User: The target is a DUF6968 family protein from Streptomyces.

Target sequence: MTMIHELGVVVAERELEARGINGERRPVVVKLGKPHPDPLGDGKDWCCPHQILGLGDESVMATFGVDSLQAFLLGVRHLKMELTERAATGAVALTWLGKPHLGRLNIYPEPE

Starting antibody Fv, numbered sequentially along each chain: VH: EVTLKESGPALVKPTQTLTLTCTFSGFPFLHKGIAIGWIRQPPGKALEWLANIGGNDEKYYNPSLKNRLTISKDTSKNQVVLTMTNMDPVDTATYYCARLFILTLRVWGQGTMVTVSS VL: DIQMTQSPSSLSASVGDRVTITCLASEDIDEEVAWYQQKPGKAPKLLIYAAVFHSSGVPSRFSGSGSGTDYTLTISSLQPEDFATYYCQQAYSTTLTFGGGTKVEIK

The two are predicted to dock like this:
Amino acid sequence: MTMIHELGVVVAERELEARGINGERRPVVVKLGKPHPDPLGDGKDWCCPHQILGLGDESVMATFGVDSLQAFLLGVRHLKMELTERAATGAVALTWLGKPHLGRLNIYPEPE
Amino acid sequence: EVTLKESGPALVKPTQTLTLTCTFSGFPFLHKGIAIGWIRQPPGKALEWLANIGGNDEKYYNPSLKNRLTISKDTSKNQVVLTMTNMDPVDTATYYCARLFILTLRVWGQGTMVTVSS
Amino acid sequence: DIQMTQSPSSLSASVGDRVTITCLASEDIDEEVAWYQQKPGKAPKLLIYAAVFHSSGVPSRFSGSGSGTDYTLTISSLQPEDFATYYCQQAYSTTLTFGGGTKVEIK
């Protein structure tokens, strides 16, 4: 078994603010690492490491695609889905630049 | 963080009503995407979903069992309760509660074995 | 109800093998599928959600794929701790259904 658990060179990041029910505030940082060829050769050609700091599990995650762009775009979608669940679990509101949204992290149109 | 624990009787006689309690912690049970559900597994067999209750109090039941199932919550006690009427030996199974987010079973309790026999 | 037909029901494999498990939904479920691992005597554990995304702490040798009605869980290089039963579950309908399970055994 070998897996890529390192973020590597960070190519994109965003700082968000988590606001709890009692008004407490703390930073939440999302990071995407540079996509790289998948060393395991498991039928996917590229791996995009990514990470959330300050909200839930801080371990490095990965998404896989047939090229670097697909792996990266899936990484962005994965971050959006994880942030949504973690915010609901922790009863925090996530804001970016004071706005109650994640700064357009979705690649697809969101329902209302 | 998120934890769930099932409690209830280990042995139930046929025709009796089974009452199971899921005690949870680590999250506010208010968000519409969050639910607690019950799943059972007879020994050596596949998983079977029973019922869900959402943070918004919406309830969904397995259609084949809906006449026998009632799910409710008591948020002041961090509990979800499942009742299943008219128990039969074929209902012998391990019963799990789990926390869902948008219909995916993200965190599972350890399960409780319920045997239905005379 | 959306039926989930999982195959094979069991398989034997050696450490290091590539293992593929398939799940066929009775209708298009728009990639809303989850995969669970269950070891004997233990509760299931989520591996993959939304067809392709890993749950926290899941090793990269597990991958999910598929679209429409056809979905696959792949273990690229089987490890000793991967001998378990695997279940798919559709998360498209509020009436949840599971596949019948695939038991992965040591050869």
């Amino acid at each position: 078994m070998t897996m890529i658990h390192e973020l590597g060179v960070v190519v994109a990041e965003r700082e968000l603010e988590a606001r709890g029910i009692n008004g407490e505030r703390r930073p939440v940082v999302v990071k995407l690492g540079k996509p790289h060829p998948d060393p395991l050769g498991d039928g996917k050609d590229w791996c995009c490491p990514h990470q959330i700091l300050g909200l839930g599990d801080e371990s490095v995650m990965a998404t896989f695609g047939v090229d670097s762009l697909q792996a990266f775009l899936l990484g962005v979608r994965h971050l959006k889905m994880e942030l949504t669940e973690r915010a609901a679990t922790g009863a925090v509101a996530l804001t970016w630049l004071g706005k109650p949204h994640l700064g357009r992290l979705n690649i697809y149109p969101e329902p209302e | 963080e998120v934890t769930l624990k099932e409690s209830g009787p280990a042995l139930v006689k046929p025709t009796q009503t089974l009452t199971l309690t899921c005690t949870f912690s680590g999250f506010p049970f208010l968000h519409k995407g969050i639910a607690i559900g019950w799943i059972r597994q007879p020994p050596g067999k596949a998983l079977e979903w029973l019922a869900n209750i959402g943070g918004n109090d919406e309830k969904y039941y397995n259609p084949s069992l809906k006449n026998r199932l009632t799910i409710s919550k008591d948020t002041s006690k961090n509990q979800v309760v499942l009742t299943m009427t008219n128990m039969d030996p074929v209902d012998t199974a391990t019963y799990y509660c789990a926390r869902l987010f948008i219909l995916t079973l993200r965190v599972w309790g350890q399960g409780t074995m319920v045997t239905v026999s005379s | 109800d959306i039926q989930m037909t999982q195959s094979p029901s069991s398989l034997s494999a050696s450490v290091g093998d590539r293992v593929t498990i398939t799940c066929l939904a009775s209708e298009d479920i728009d990639e809303e599928v989850a995969w669970y691992q269950q070891k004997p005597g233990k509760a299931p554990k989520l591996l993959i959600y939304a067809a392709v995304f890993h749950s926290s702490g899941v090793p990269s040798r597990f991958s999910g794929s598929g679209s429409g009605t056809d979905y696959t869980l792949t273990i690229s290089s089987l490890q000793p701790e991967d001998f378990a039963t695997y279940y798919c579950q559709q998360a498209y309908s509020t009436t949840l259904t599971f596949g019948g399970g695939t038991k992965v055994e040591i050869k």

Reply: Every structure and outcome here is a prediction, and none comes from measurement.

User: What does light-chain Phe53→Gln do?

Reply: Predicted binding is reduced. In the parent, this CDR-L2 ring lies against target Thr63, Leu74, Arg77, His78 and Met81. The candidate cannot be placed reliably, but a polar glutamine is probably a poor substitute for a broad nonpolar face on this patch.

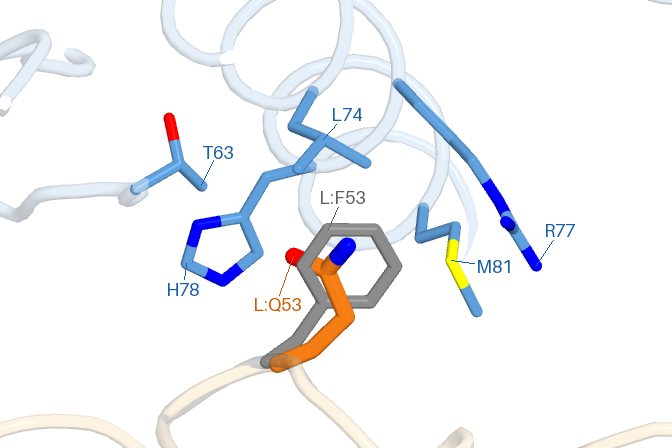
Light-chain Phe53→Gln is overlaid on the parent's pose, with the old side chain gray, the new one orange, and target Thr63, Leu74, Arg77, His78 and Met81 blue. Each close-up shows one of several predicted models, with close polar atoms joined by dashes; the text follows the consensus of the predictions, so the two can differ.

User: What about heavy-chain Gly26→Leu?

Reply: This mutation is predicted to impair binding. The CDR-H1 glycine only grazes target Thr89, and the leucine's contacts are uncertain. The loop may need glycine's backbone freedom or lack room for a side chain.

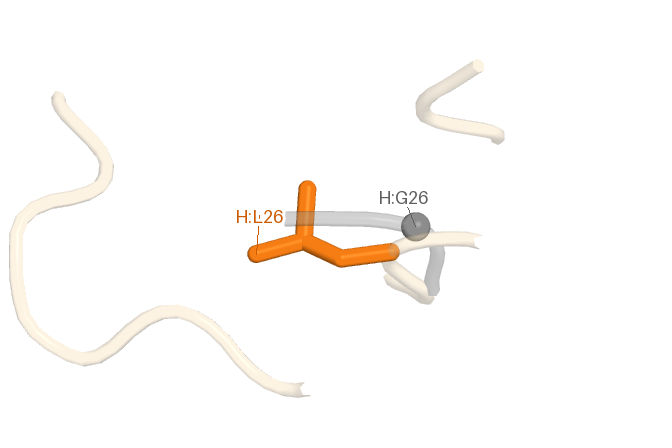
Heavy-chain Gly26→Leu is shown with no target residue near enough to draw.

User: How does heavy-chain Ile34→Val + Ala35→Ser fare?

Reply: The modelled interface deteriorates. In the parent's CDR-H1, Ile34 touches target Ala88, while Ala35 has no consistent partner. No dependable arrangement emerges for the candidate. The shorter valine might reach the target less well, but its effect cannot be separated from the serine's.

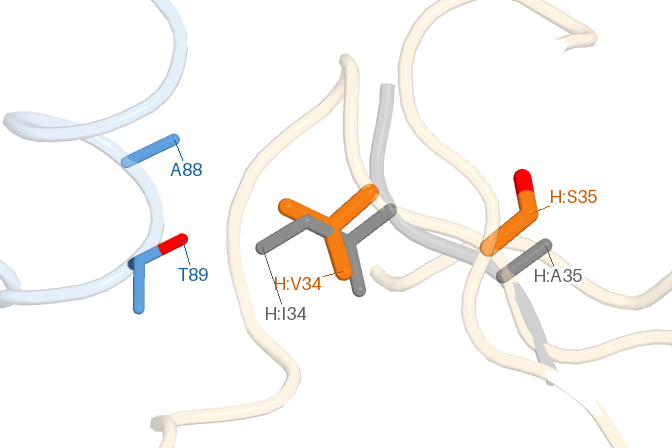
Heavy-chain Ile34→Val + Ala35→Ser appears beside target Ala88 and Thr89.

User: And heavy-chain Pro28→Val + Ile34→Leu?

Reply: Predicted binding is improved, and this candidate becomes the parent. Heavy-chain Val28 keeps the proline's contact with target Ala91 and adds a hydrogen bond between its own backbone and that of target Thr89. Unlike proline, valine has a backbone NH to donate, which may account for the bond. Heavy-chain Leu34 meets target Ala88 as isoleucine does. Because the mutations arrive together, neither can take the credit alone.

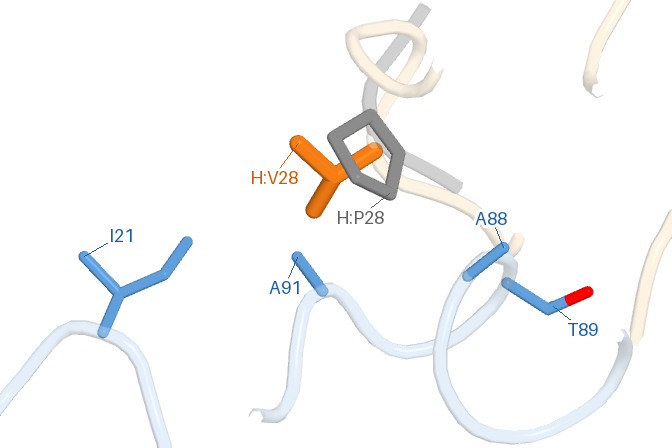
Heavy-chain Pro28→Val is drawn with target Ile21, Ala88, Thr89 and Ala91.

User: What happens with heavy-chain Phe101→Tyr + Arg106→Tyr?

Reply: Predicted binding is sharply reduced. In the parent's CDR-H3, Phe101 rests on target helix residues Thr84, Glu85 and Ala88, and heavy-chain Arg106 forms a salt bridge with that glutamate. The candidate's placement is unresolved. Removing the positive charge and adding a hydroxyl to a contacting ring could each contribute.

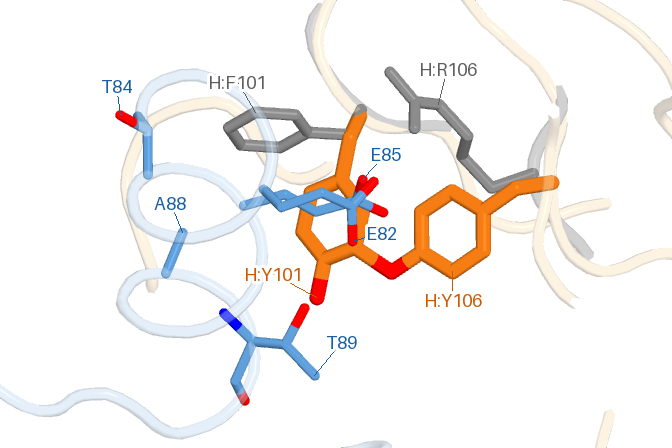
Heavy-chain Phe101→Tyr + Arg106→Tyr is overlaid on the parent's pose near target Glu82, Thr84, Glu85, Ala88 and Thr89.

User: What about light-chain Glu32→Lys?

Reply: It is predicted to improve binding and is carried forward. Neither residue at this CDR-L1 position touches the target consistently, so direct contacts do not explain the gain. Reversing the charge might alter longer-range electrostatics or the loop's shape.

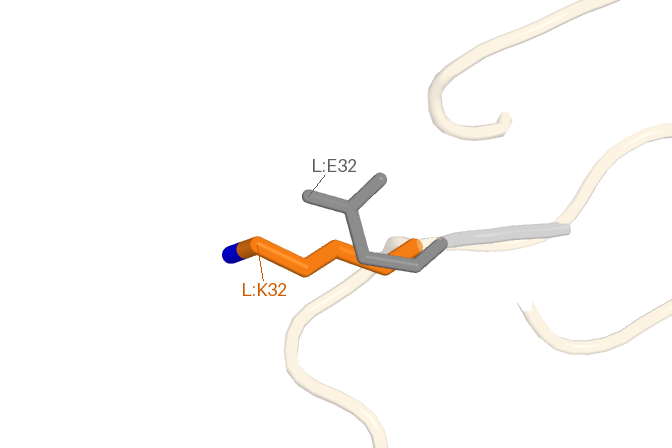
Light-chain Glu32→Lys is shown with no target residue within drawing range.

User: How does heavy-chain Leu34→Gln compare with that parent?

Reply: The modelled interface deteriorates, so leucine stays. Glutamine still reaches target Ala88, but its amide is probably a poorer partner for alanine's methyl group. Elsewhere, hydrogen bonds disappear between light-chain Ser63 and target Asp42, and between the light-chain Gly64 backbone and target Lys44.

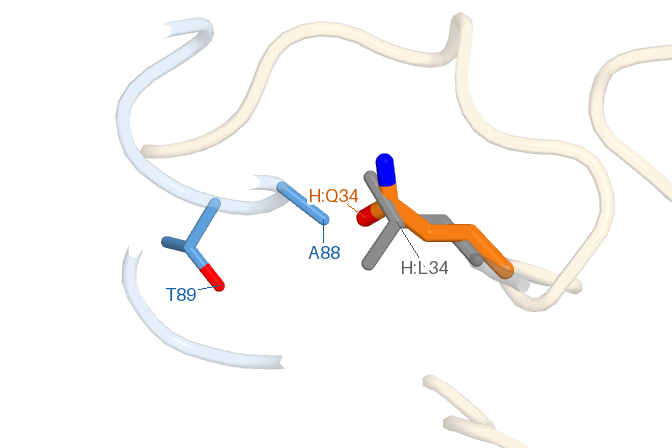
Heavy-chain Leu34→Gln appears with target Ala88 and Thr89.

User: What does heavy-chain Phe27→Arg do?

Reply: It is predicted to impair binding severely. The CDR-H1 phenylalanine leans on target Thr89, whereas arginine meets target Ile21 and the antibody shifts. Heavy-chain His31, Leu34 and Phe101 all lose target Ala88. New contacts form, from heavy-chain Val2 and Phe101 to target Thr89 and Met81 respectively, and from light-chain Ser60 to target Met3, but apparently do not compensate. The ring may help hold the loop in register with the helix.

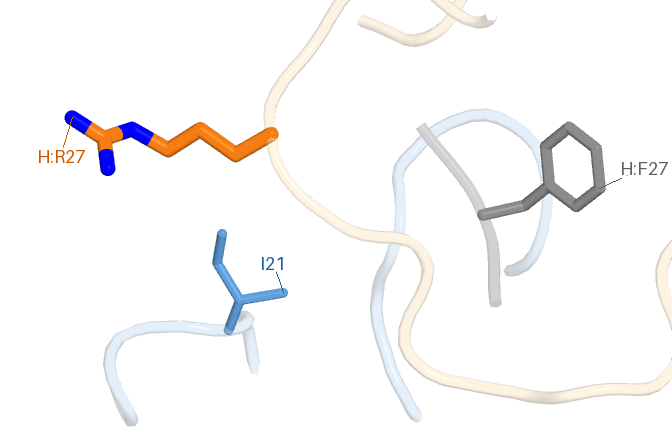
Heavy-chain Phe27→Arg is shown near target Ile21, with the parent overlaid on the candidate's pose.

User: And heavy-chain Arg99→Thr?

Reply: Predicted binding is reduced. This CDR-H3 arginine makes a salt bridge with target Glu85 and a hydrogen bond to target Thr89. Threonine makes no lasting contact, presumably lacking both the reach and the charge. Heavy-chain Phe27 also loses target Thr89, and light-chain Ser63 loses its bond to target Asp42.

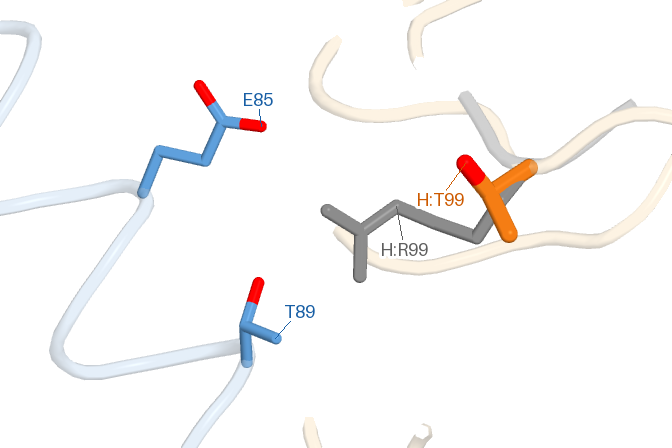
Heavy-chain Arg99→Thr is drawn beside target Glu85 and Thr89.

User: What comes of heavy-chain Phe27→Ile + light-chain Phe53→Val?

Reply: The modelled interface deteriorates greatly. In the parent, the heavy-chain ring touches target Thr89 and the light-chain ring covers the patch around target Leu74, His78 and Met81. The candidate has no trustworthy binding geometry. Both replacements are hydrophobic, suggesting that size or shape also matters at one or both sites.

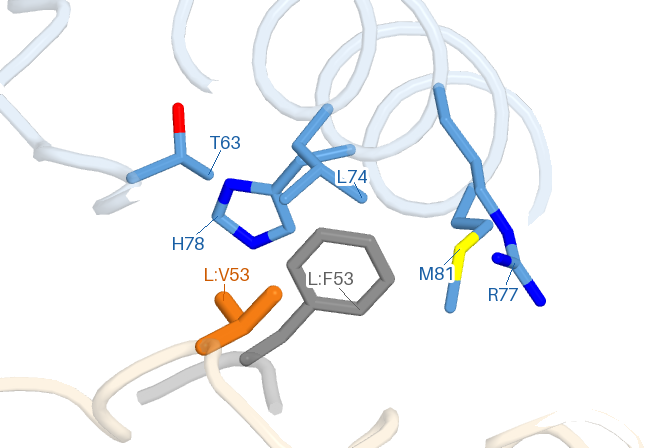
Light-chain Phe53→Val appears with target Thr63, Leu74, Arg77, His78 and Met81.

User: How does heavy-chain Ile102→Gly fare?

Reply: The modelled interface improves, making this the new parent. Neither residue has a persistent target contact, so the reason is unclear. Glycine might let CDR-H3 settle more comfortably around neighbouring heavy-chain Phe101.

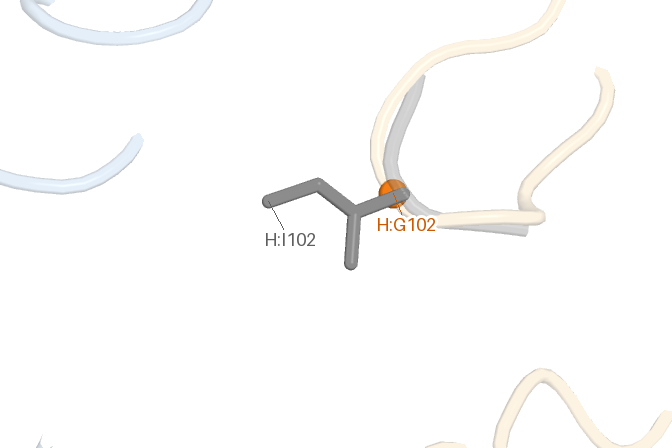
Heavy-chain Ile102→Gly is shown with no target residue close enough to include.

User: What about heavy-chain Leu34→His + Arg99→Tyr?

Reply: Predicted binding is greatly reduced. The pair puts a more polar ring at the position facing target Ala88 and removes the arginine that bonds to target Glu85 and Thr89. Where the candidate sits is uncertain. Earlier single mutations suggest both positions are sensitive, but do not apportion this loss.

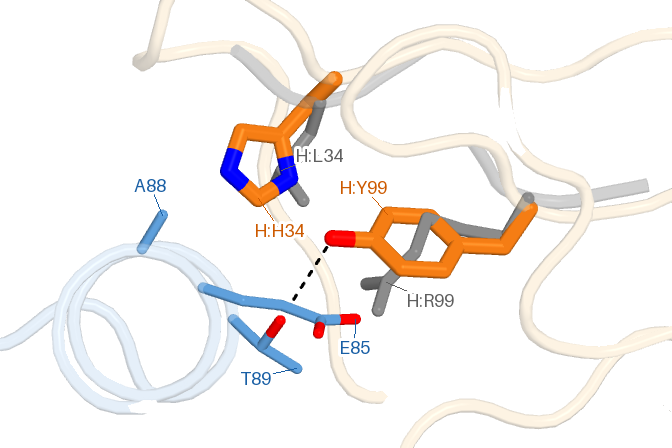
Heavy-chain Leu34→His + Arg99→Tyr is drawn with target Glu85, Ala88 and Thr89.

User: What does light-chain Val52→Phe do?

Reply: Predicted binding is essentially unchanged, and the parent keeps valine. The CDR-L2 valine just brushes target Leu74, while phenylalanine lies against both target Leu74 and Arg77. Added contact therefore need not bring a net benefit, perhaps because accommodating the ring has its own cost.

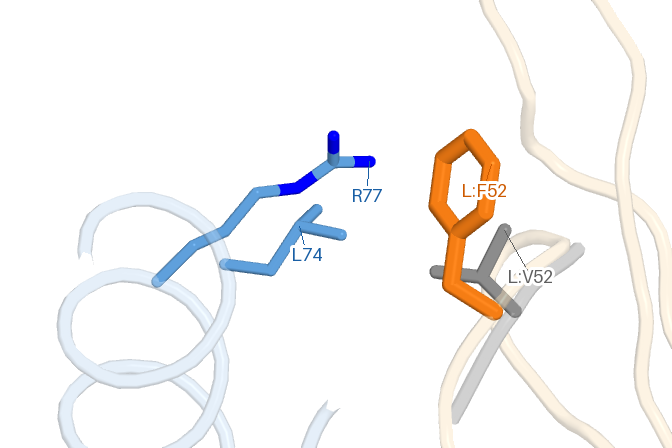
Light-chain Val52→Phe appears beside target Leu74 and Arg77.

User: And light-chain His54→Tyr?

Reply: This candidate is predicted to impair binding. Either CDR-L2 ring touches target Phe64, but with tyrosine, light-chain Ser60 loses that same partner and the light-chain Gly64 backbone loses its hydrogen bond to target Lys44. The larger ring may nudge the adjoining framework away from the target.

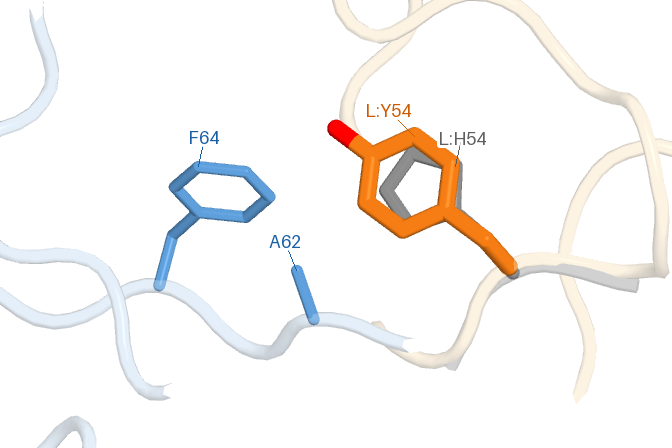
Light-chain His54→Tyr is shown with target Ala62 and Phe64.

User: What happens with heavy-chain Lys32→Phe + light-chain Tyr49→Phe?

Reply: The modelled interface deteriorates sharply. Light-chain Tyr49, a framework residue, hydrogen-bonds to target His78 and Glu82 and rests against target Met81. Phenylalanine, lacking the hydroxyl, keeps only the methionine contact, and light-chain Ser60 also loses target Phe64. The missing bonds are a plausible cause, although the heavy-chain mutation could contribute despite having no regular target contact before or after.

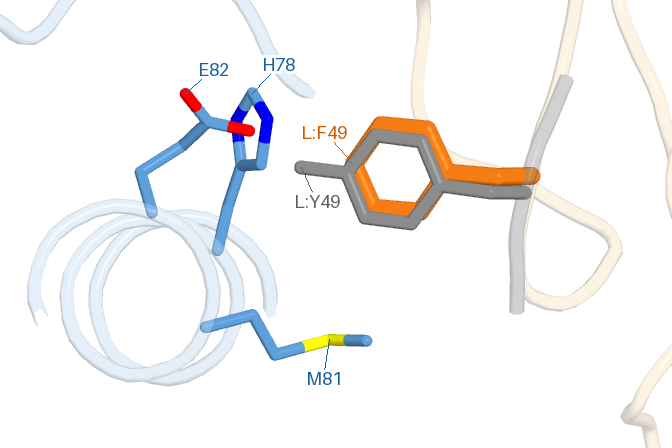
Light-chain Tyr49→Phe is drawn beside target His78, Met81 and Glu82.

User: How does light-chain Phe53→Met fare?

Reply: Predicted binding is reduced. Methionine retains target Arg77, His78 and Met81 but gives up target Thr63 and Leu74, and the bond from light-chain Gly64 to target Lys44 is lost. Taken with the glutamine result, this suggests that a slender, flexible side chain, polar or not, covers the patch less well than a flat ring.

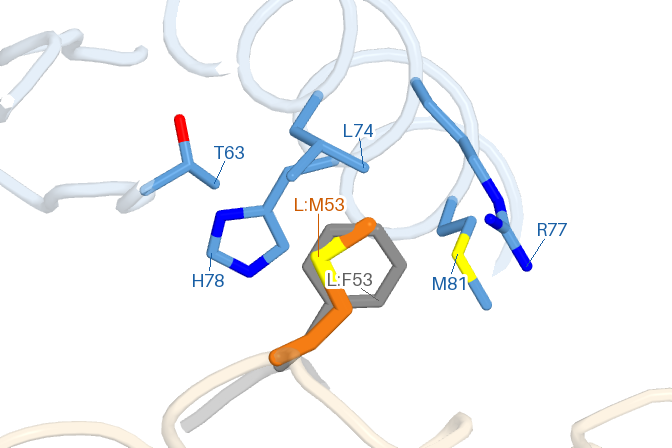
Light-chain Phe53→Met appears with target Thr63, Leu74, Arg77, His78 and Met81.

User: Which design is best overall?

Reply: It carries heavy-chain Pro28→Val + Ile34→Leu + Ile102→Gly and light-chain Glu32→Lys. Predicted binding is greatly improved over the start, with moderate confidence in the modelled interface.

Final sequence: VH: EVTLKESGPALVKPTQTLTLTCTFSGFVFLHKGLAIGWIRQPPGKALEWLANIGGNDEKYYNPSLKNRLTISKDTSKNQVVLTMTNMDPVDTATYYCARLFGLTLRVWGQGTMVTVSS VL: DIQMTQSPSSLSASVGDRVTITCLASEDIDEKVAWYQQKPGKAPKLLIYAAVFHSSGVPSRFSGSGSGTDYTLTISSLQPEDFATYYCQQAYSTTLTFGGGTKVEIK

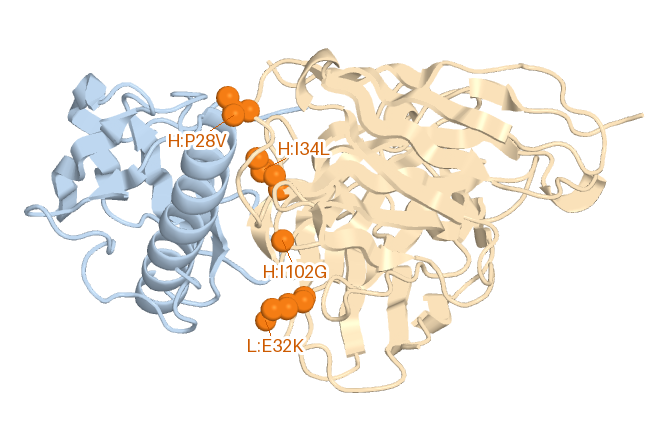
The final complex shows the target in pale blue, the antibody in pale orange and the side chains that differ from the start as orange spheres.

User: What does this target want from a binder?

Reply: The predictions favor a grip by both chains on the target's helical surface from Leu74 to Thr89. On the light chain, that means an aromatic Phe53 spanning the patch around target His78 and Met81, and Tyr49 with its hydroxyl available to target His78 and Glu82. Light-chain His54 is preferred to tyrosine beside target Phe64. Around this core, the final model has salt bridges from light-chain Glu31 and Arg18 to target Arg77 and Asp42, respectively.

On the heavy chain, the predictions favor positively charged Arg99 and Arg106 at target Glu85, nonpolar Leu34 and Phe101 around target Ala88, and Phe27 against target Thr89. The support for heavy-chain Phe101 and Arg106 and light-chain Tyr49 comes from paired mutations, as does that for heavy-chain Val28 beside target Ala91. Light-chain Lys32 and heavy-chain Gly102 are also favored, showing that loop positions without direct contacts deserve attention.

The predictions argue against replacing the contacting phenylalanines, removing the charges facing target Glu85, placing a polar side chain at heavy-chain position 34, or putting leucine in place of heavy-chain Gly26.